# Fitting an antibody to a HEAT repeat protein

A surface that mixes greasy and charged side chains poses a chemical problem: a binder must cover the hydrophobic groups without cutting the charges off from water or a partner. This helical site on a HEAT repeat protein from Gimesia is such a surface, and the binder is an antibody Fv with heavy and light chains. All structures and binding outcomes here are computed, not measured.

Target: MYRSLLLLLLVLGCQSEPPVDYSTFTIDQLRTKMSDPDPGVRWKAVFETDRRDGQAVQVVEELTSLLADENVEVRRVTTQTMGTMLMDVKPPYSKEVNRAIAALRANQDSDAVVQSGIRIALGIVDSKQK

Starting antibody: VH: EVQLVQSGAEVKKPGESLKISCKGSGYDFTKYFLAWVRQMPGKGLEWMGMILPDNSFKRYSPSFQGQVTISADKSITTAYLQWSSLKASDTAMYYCARSLGRSPSVLAYWGQGTLVTVSS VL: DIVMTQTPLSSPVTLGQPASISCRSSQSLTAFGRIFGFSWLQQRPGQPPRLLIYKASERDSGVPDRFSGSGAGTDFTLKISRVEAEDVGVYYCMQGLQEPLTFGGGTKVEIK

The two are predicted to dock like this:
Amino acid sequence: MYRSLLLLLLVLGCQSEPPVDYSTFTIDQLRTKMSDPDPGVRWKAVFETDRRDGQAVQVVEELTSLLADENVEVRRVTTQTMGTMLMDVKPPYSKEVNRAIAALRANQDSDAVVQSGIRIALGIVDSKQK
Amino acid sequence: EVQLVQSGAEVKKPGESLKISCKGSGYDFTKYFLAWVRQMPGKGLEWMGMILPDNSFKRYSPSFQGQVTISADKSITTAYLQWSSLKASDTAMYYCARSLGRSPSVLAYWGQGTLVTVSS
Amino acid sequence: DIVMTQTPLSSPVTLGQPASISCRSSQSLTAFGRIFGFSWLQQRPGQPPRLLIYKASERDSGVPDRFSGSGAGTDFTLKISRVEAEDVGVYYCMQGLQEPLTFGGGTKVEIK
């Protein structure tokens, strides 16, 4: 009786962890989190990167790999972040950026939100040819 | 501070052309999506499309594709919405709106609106 | 297209009393405990829309704390704790997850 009530109180207290503030991570820490086994951690790392002016290009190869992520929400936020990155870079592109563009062009994801994000990202690139 | 100032009200006849404008100030005009939103009299809001002025990348709602042209002139920080041939059903208030952040997902800053009246 | 369905269509409220507006999206707008692409707009009579709340619960700058938003997944709520005369207008929910960006049909708040 007494032991069971105590365990319930401890479990309730321990289950309510404060949210991790991803804004405090460096870009190198966010890069590491993009390969975390938890898709929520990968998602939040990409989402935070998207909010940082000019930094997404530093993780372009990790973003390119995440286009094939098992989790659809990770793939969705990745295309959004790659679109932001492509707004900020100017041609001629680095090898890494060109690999990212090629991966976007080859992508055949069935998810409508992923495909919408790919269209925006590629539209940004194709418009810069002018 | 961010401001979007639109051109004045228009009274037109069916078949006439029209180009209305939205001048942005207080931010880097080239870095943010700008959307056009229609509000027909007594009705709700309809997203027409958007432009990224840096490179004139634009997207249209399927309902407006081929019906209007969205453009921008970044040298004067101005976006445009244009009809080649107005219809009476184009009578509406038209707003420009800038995204909150670099993503076009939230419309945070709104122009005062341009009333377009198309009548015979 | 993601359909945004608002209820009620009209919300007549006694001055100083609360108002509650619901919005349902045809598709989830939540990922990993985060809401993105969902916002509330206020349109006062004769005025342009104004961003009120983004990410379902974050008040935009200058928005009074009597406005609060909540919800996740497909179900979102805007509450006004004590309606004031200046709160009269039409409130719209909006999704920015997927093109075309879409709005709810609007909820008219008025003083009875």

Numbering runs sequentially along each chain, not by an antibody scheme. Each trial is compared with the parent sequence, the best design so far.

## Trial 1: heavy Lys31Phe / light Phe32Lys

Heavy Lys31 has no consistent contact, while light Phe32, in CDR-L1, rests against target Pro39, Gly40, Trp43, Asn71 and Glu73. Are these mutations likely to strengthen binding?

Result: No, predicted binding is far weaker, and the parent sequence stays. No reliable complex emerges. Replacing a well-packed ring with a charge is a plausible cause, though the two mutations cannot be separated.

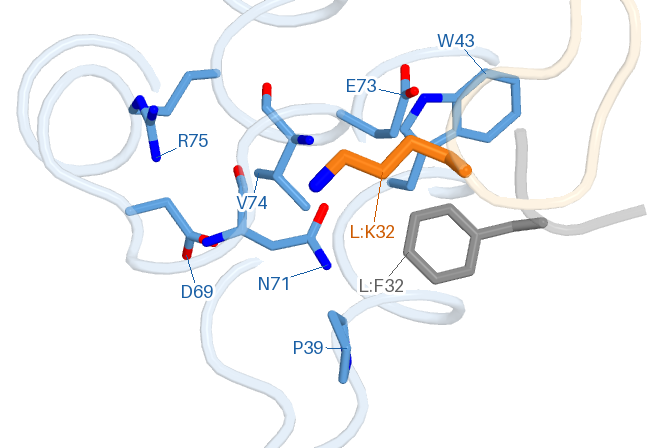
Light Phe32Lys overlaid on the parent pose near target Trp43 and Glu73, with the old side chain gray, the new one orange and target residues blue. Each close-up shows one of several predicted models, with close polar atoms joined by dashes; the discussion ignores those that don't recur across predictions.

## Trial 2: heavy Phe57Leu / heavy Arg102Lys

In CDR-H2, Phe57 covers target Ile120 and Gly123; in CDR-H3, Arg102 forms a salt bridge with target Asp88. Suppose both are swapped. Would that be an upgrade?

Result: No, a large predicted downgrade, and the complex cannot be placed with confidence. Leucine stays hydrophobic and lysine positive, so shape or reach may matter at either position.

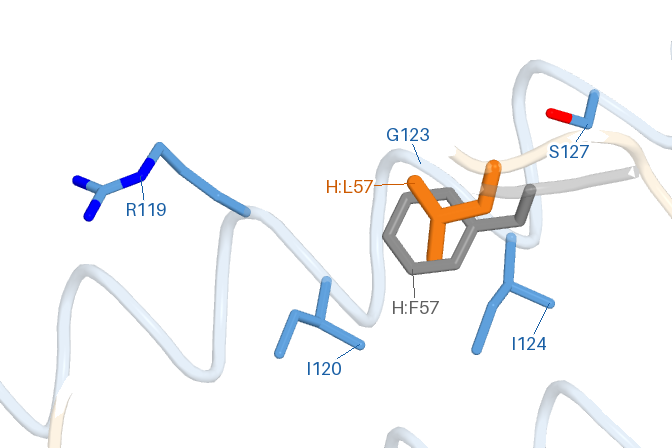
Heavy Phe57Leu beside target Ile120, Gly123 and Ile124.

## Trial 3: heavy Phe33Trp

Heavy Phe33, in CDR-H1, leans on target Met87. What's the verdict on tryptophan here?

Result: Favourable: predicted binding improves, and the mutation joins the parent sequence. Trp33 contacts target Ile120, suggesting that the larger ring reaches a useful part of the hydrophobic patch.

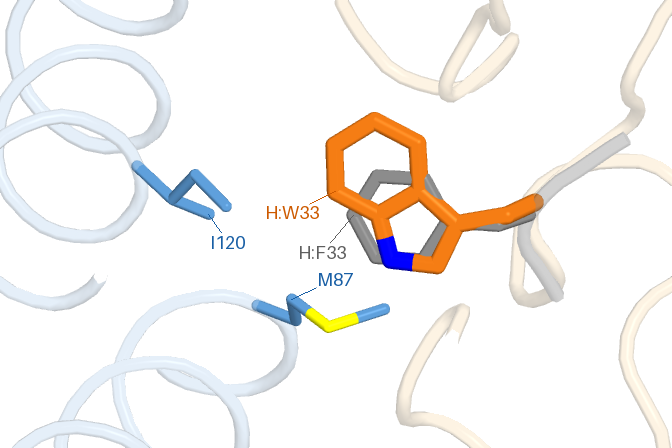
Heavy Phe33Trp with target Met87 and Ile120.

## Trial 4: heavy Asn55Ser

Asn55, in CDR-H2, hydrogen-bonds to the backbone of target Ile124 and touches Ser127. Is the serine variant predicted to bind more tightly than the parent sequence?

Result: No, modelled binding is essentially unchanged, and asparagine stays. Serine only grazes target Ile124, Ser127 and Lys128, so the lost hydrogen bond apparently contributes little.

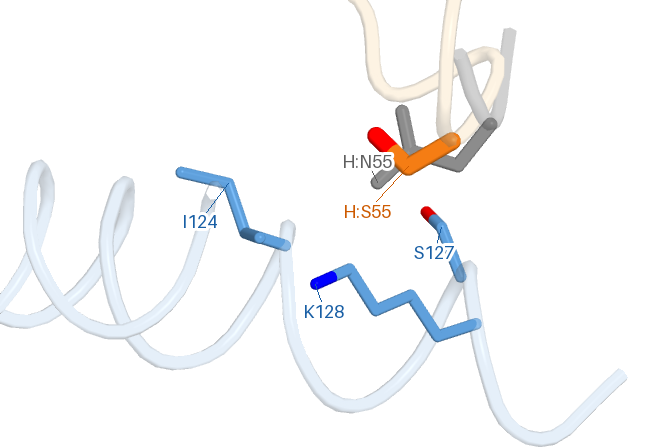
Heavy Asn55Ser near target Ile124, Ser127 and Lys128.

## Trial 5: heavy Trp33Phe / light Phe32Ala

Heavy Trp33 touches target Ile120, and light Phe32 spans the patch around target Trp43. Would shrinking both be a step backward?

Result: Yes, predicted binding worsens. Heavy Phe33 returns to target Met87, heavy Met50 picks up Ile120, and light Ala32 retains only Trp43. Undoing the earlier gain probably costs something, and losing the light-chain ring may add to it.

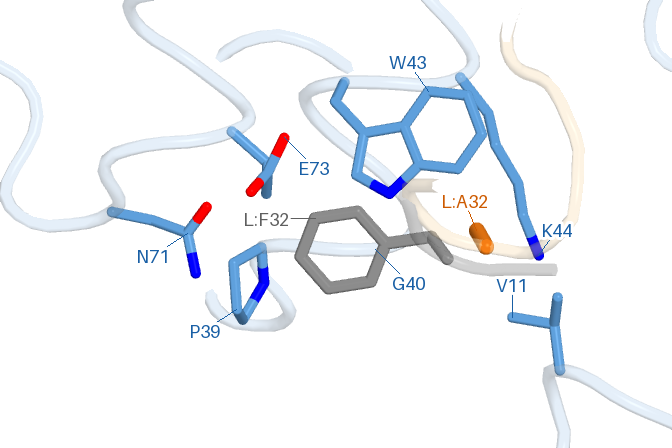
Light Phe32Ala near target Pro39, Trp43 and Glu73.

## Trial 6: heavy Ser103Asn

Ser103, in CDR-H3, just brushes target Gln80. Is asparagine expected to enhance or reduce affinity?

Result: It is expected to enhance it, and is carried forward. Asn103 settles against Gln80, probably because the longer side chain closes a gap while remaining polar enough for its neighbour.

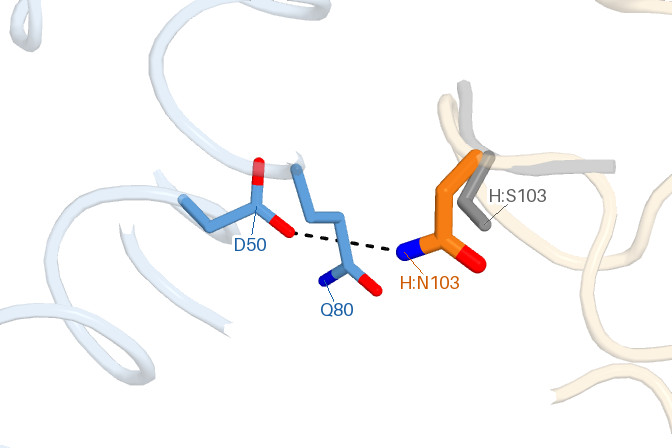
Heavy Ser103Asn with target Asp50 and Gln80.

## Trial 7: heavy Arg59Glu / light Phe32Ser

Arg59, in CDR-H2, sits near another positive charge, target Arg119. Light Phe32 still covers the target's Trp43 patch. Is this pair likely to strengthen binding?

Result: No, computed binding is much weaker. Heavy Glu59 forms a salt bridge with Arg119, and light Glu99 gains a hydrogen bond to target Ser116. However, light Ser32 keeps only Trp43, heavy Phe57 loses target Ile124, and light Phe36 loses target Gln80. Lost packing seems to outweigh the polar gains.

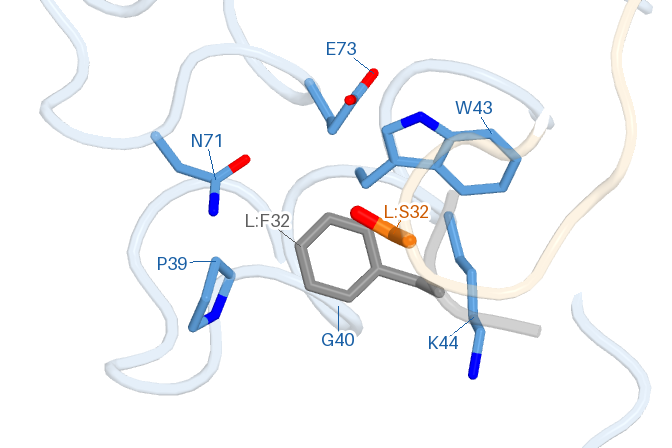
Light Phe32Ser near target Trp43, Asn71 and Glu73.

## Trial 8: heavy Phe57Trp

Heavy Phe57 lies across target Ile120, Gly123 and Ile124. Suppose tryptophan takes its place. Would that be an upgrade?

Result: No, a large predicted downgrade. Trp57 touches the same residues, so its contacts do not explain the drop. Elsewhere, heavy Asn55 gains a hydrogen bond to target Ser127, and light Arg34 approaches the like-charged target Arg51. The bulkier ring may shift the overall fit.

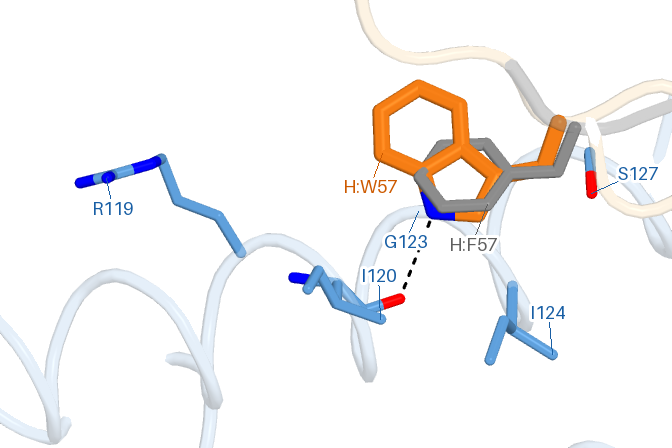
Heavy Phe57Trp against target Ile120, Gly123 and Ile124.

## Trial 9: light Ala31Phe / light Arg34Gly

Both CDR-L1 residues contact target Trp43, and Ala31 also meets target Glu73. What's the verdict on changing them together?

Result: Unfavourable, with far weaker predicted binding. Phe31 keeps the same partners, while Gly34 merely skims target Lys44. Light Phe32 loses target Asn71, and heavy Arg59 replaces heavy Trp33 against target Ile120. Glycine may uncover Trp43 and loosen the loop, but the added ring could also contribute.

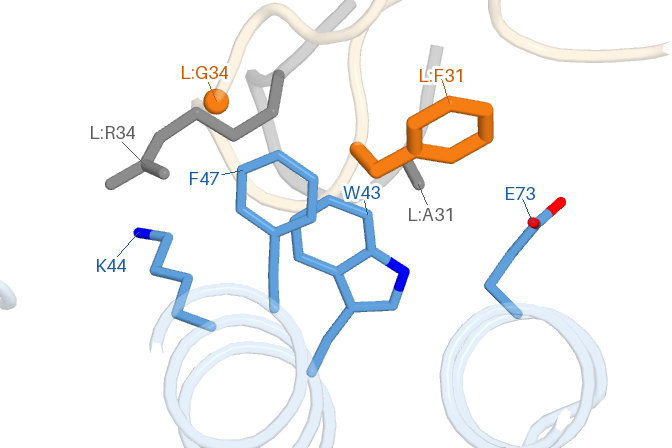
Light Ala31Phe/Arg34Gly near target Trp43, Lys44 and Glu73.

## Trial 10: light Thr30Gln / light Gln98Leu

Thr30, in CDR-L1, scarcely reaches target Glu73; Gln98, in CDR-L3, rests on target Val113. Is this variant predicted to bind more tightly than the parent sequence?

Result: Yes, modelled binding is tighter, and both mutations are kept. Their contacts stay the same, leaving the gain unexplained. Leucine may suit the nonpolar valine better, but neither mutation is tested alone.

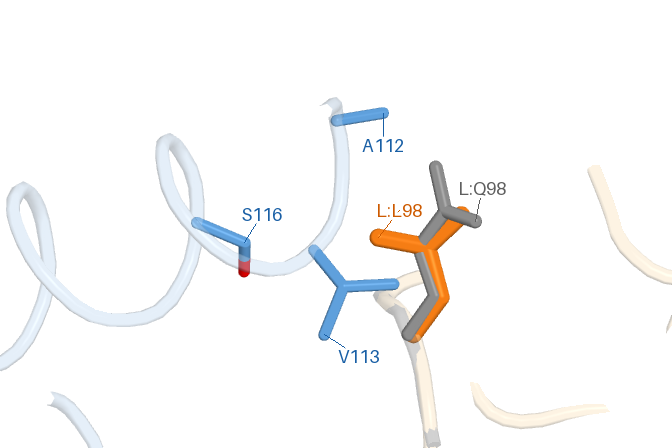
Light Gln98Leu beside target Ala112, Val113 and Ser116.

## Trial 11: heavy Asn55Val / light Ala31Phe / light Phe32Leu

Heavy Asn55 hydrogen-bonds to target Ser127 and the Ile124 backbone. Light Ala31 and Phe32 share target Trp43 and Glu73. Would these mutations be a step backward?

Result: Yes, predicted binding worsens. Val55 meets target Ser127 and Lys128, Phe31 moves to target Arg76 and Gln80, and Leu32 contacts target Trp43, Phe47, Glu73 and Val77. Heavy Asn103 loses Gln80 and light Arg34 loses Trp43, so the rearrangement may displace useful contacts.

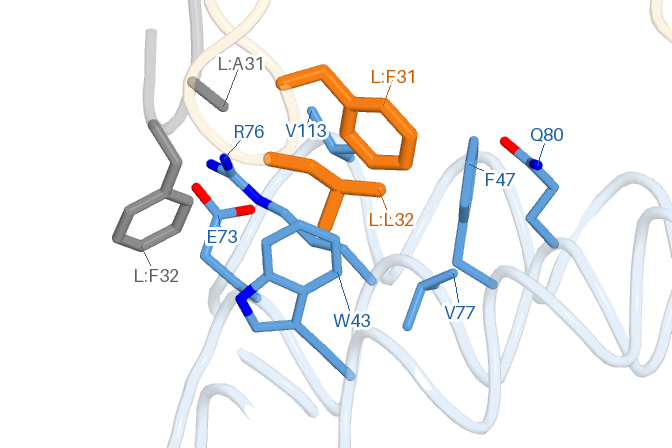
Light Ala31Phe/Phe32Leu near target Trp43, Arg76 and Gln80, with the parent antibody overlaid on the new pose.

## Trial 12: heavy Lys31Leu / heavy Asp54Ser / heavy Asn55Asp

Heavy Lys31 and Asp54 lightly touch target Met87, and Asp54 also brushes target Lys128. Heavy Asn55 hydrogen-bonds to target Ile124 and Ser127. Is the trio expected to enhance or reduce affinity?

Result: It is expected to reduce it sharply. With no dependable structure, contacts cannot say why. One possibility is that aspartate brings a poorly accommodated charge to position 55.

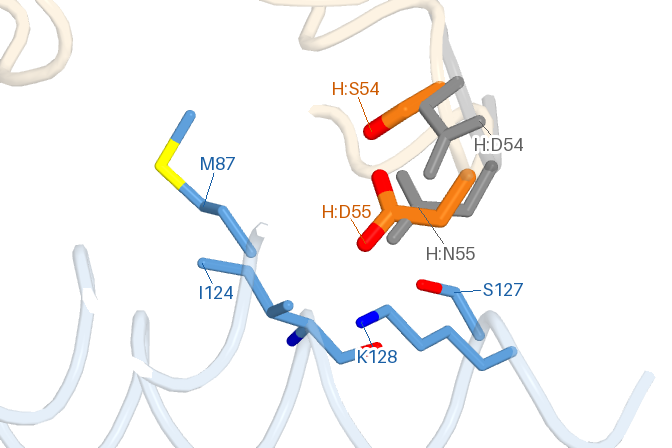
Heavy Asp54Ser/Asn55Asp overlaid on the parent pose near target Met87, Ile124, Ser127 and Lys128.

## Trial 13: heavy Asn55Val / heavy Lys58Thr / light Gly37Glu

Heavy Asn55 holds those same hydrogen bonds, while Lys58 in CDR-H2 and Gly37 in CDR-L1 make no lasting target contact. Is this combination likely to strengthen binding?

Result: Yes, predicted binding improves, and all three enter the parent sequence. Val55 rests on target Ser127 and Lys128; the other two still lack steady contacts. Heavy Trp33 and Arg102 gain target Met87, and light Gln30 hydrogen-bonds to target Glu73, although light Ala31 and Phe32 shed some packing. The antibody may be seated better overall, with no single mutation earning the credit.

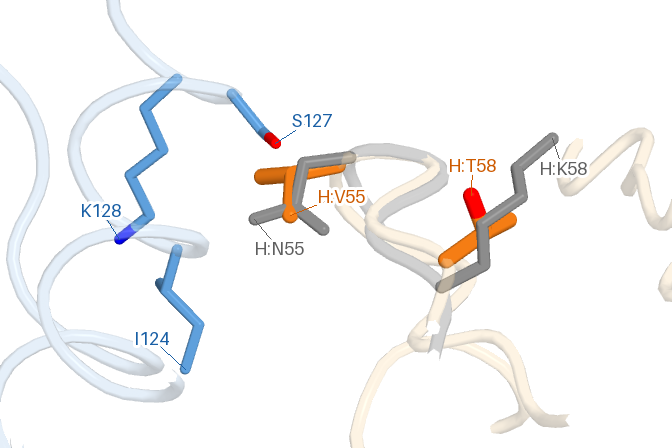
Heavy Asn55Val/Lys58Thr with target Ile124, Ser127 and Lys128.

## Trial 14: heavy Arg59Glu

Heavy Arg59 now presses against target Arg119 despite their like charges. Suppose glutamate comes in alone. Would that be an upgrade?

Result: No, the prediction is more of a wash, and arginine stays. The salt bridge to Arg119 forms and light Glu99 hydrogen-bonds to target Ser116, but heavy Phe57 loses target Ile124, perhaps cancelling the benefit. This points to light Phe32Ser as the likelier problem in trial 7, although the parent sequences differ.

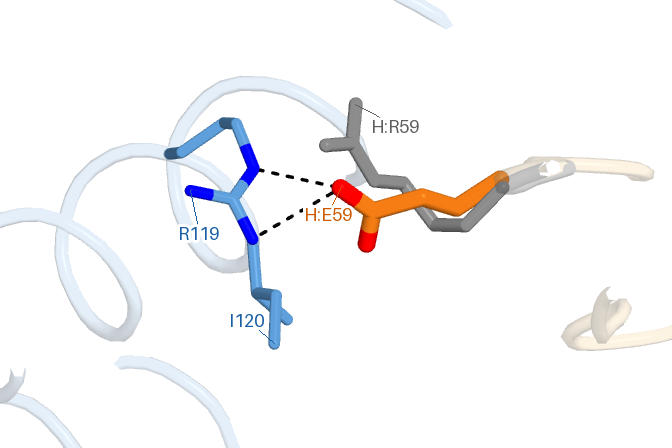
Heavy Arg59Glu beside target Arg119 and Ile120.

## The final design

The best design comes from trial 13 and is predicted to bind far better than the start, with a confidently modelled interface. It carries heavy Phe33Trp/Asn55Val/Lys58Thr/Ser103Asn and light Thr30Gln/Gly37Glu/Gln98Leu.

Final antibody: VH: EVQLVQSGAEVKKPGESLKISCKGSGYDFTKYWLAWVRQMPGKGLEWMGMILPDVSFTRYSPSFQGQVTISADKSITTAYLQWSSLKASDTAMYYCARSLGRNPSVLAYWGQGTLVTVSS VL: DIVMTQTPLSSPVTLGQPASISCRSSQSLQAFGRIFEFSWLQQRPGQPPRLLIYKASERDSGVPDRFSGSGAGTDFTLKISRVEAEDVGVYYCMQGLLEPLTFGGGTKVEIK

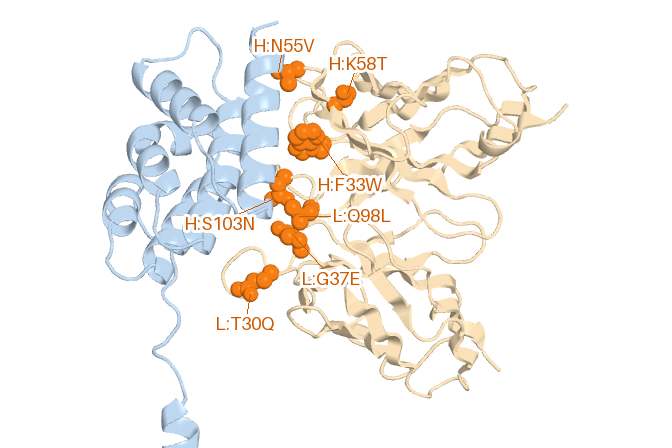
The final complex, with the target pale blue, the antibody pale orange and mutated side chains as orange spheres.

## What this target wants

The predictions favour hydrophobic cover for target Met87, Ile120 and Ile124, supplied by heavy Trp33, Leu52 and Phe57. Nearby, heavy Arg102 pairs with target Asp88, and the polar heavy Asn103 meets target Gln80. Trp33 and Asn103 have the clearest support, since each helps alone.

On the light chain, they favour aromatic Phe32 against target Trp43, Gln30 hydrogen-bonding to target Glu73, and Leu97 and Leu98 over target Val113. Light Gln30 and Leu98, like heavy Val55, are supported only in combinations.

The predictions argue against enlarging heavy Phe57 to tryptophan. Every variant that removes the light Phe32 ring or adds one at light position 31 also fares worse, though always alongside other mutations. Preserving packing appears more valuable here than adding a salt bridge to target Arg119.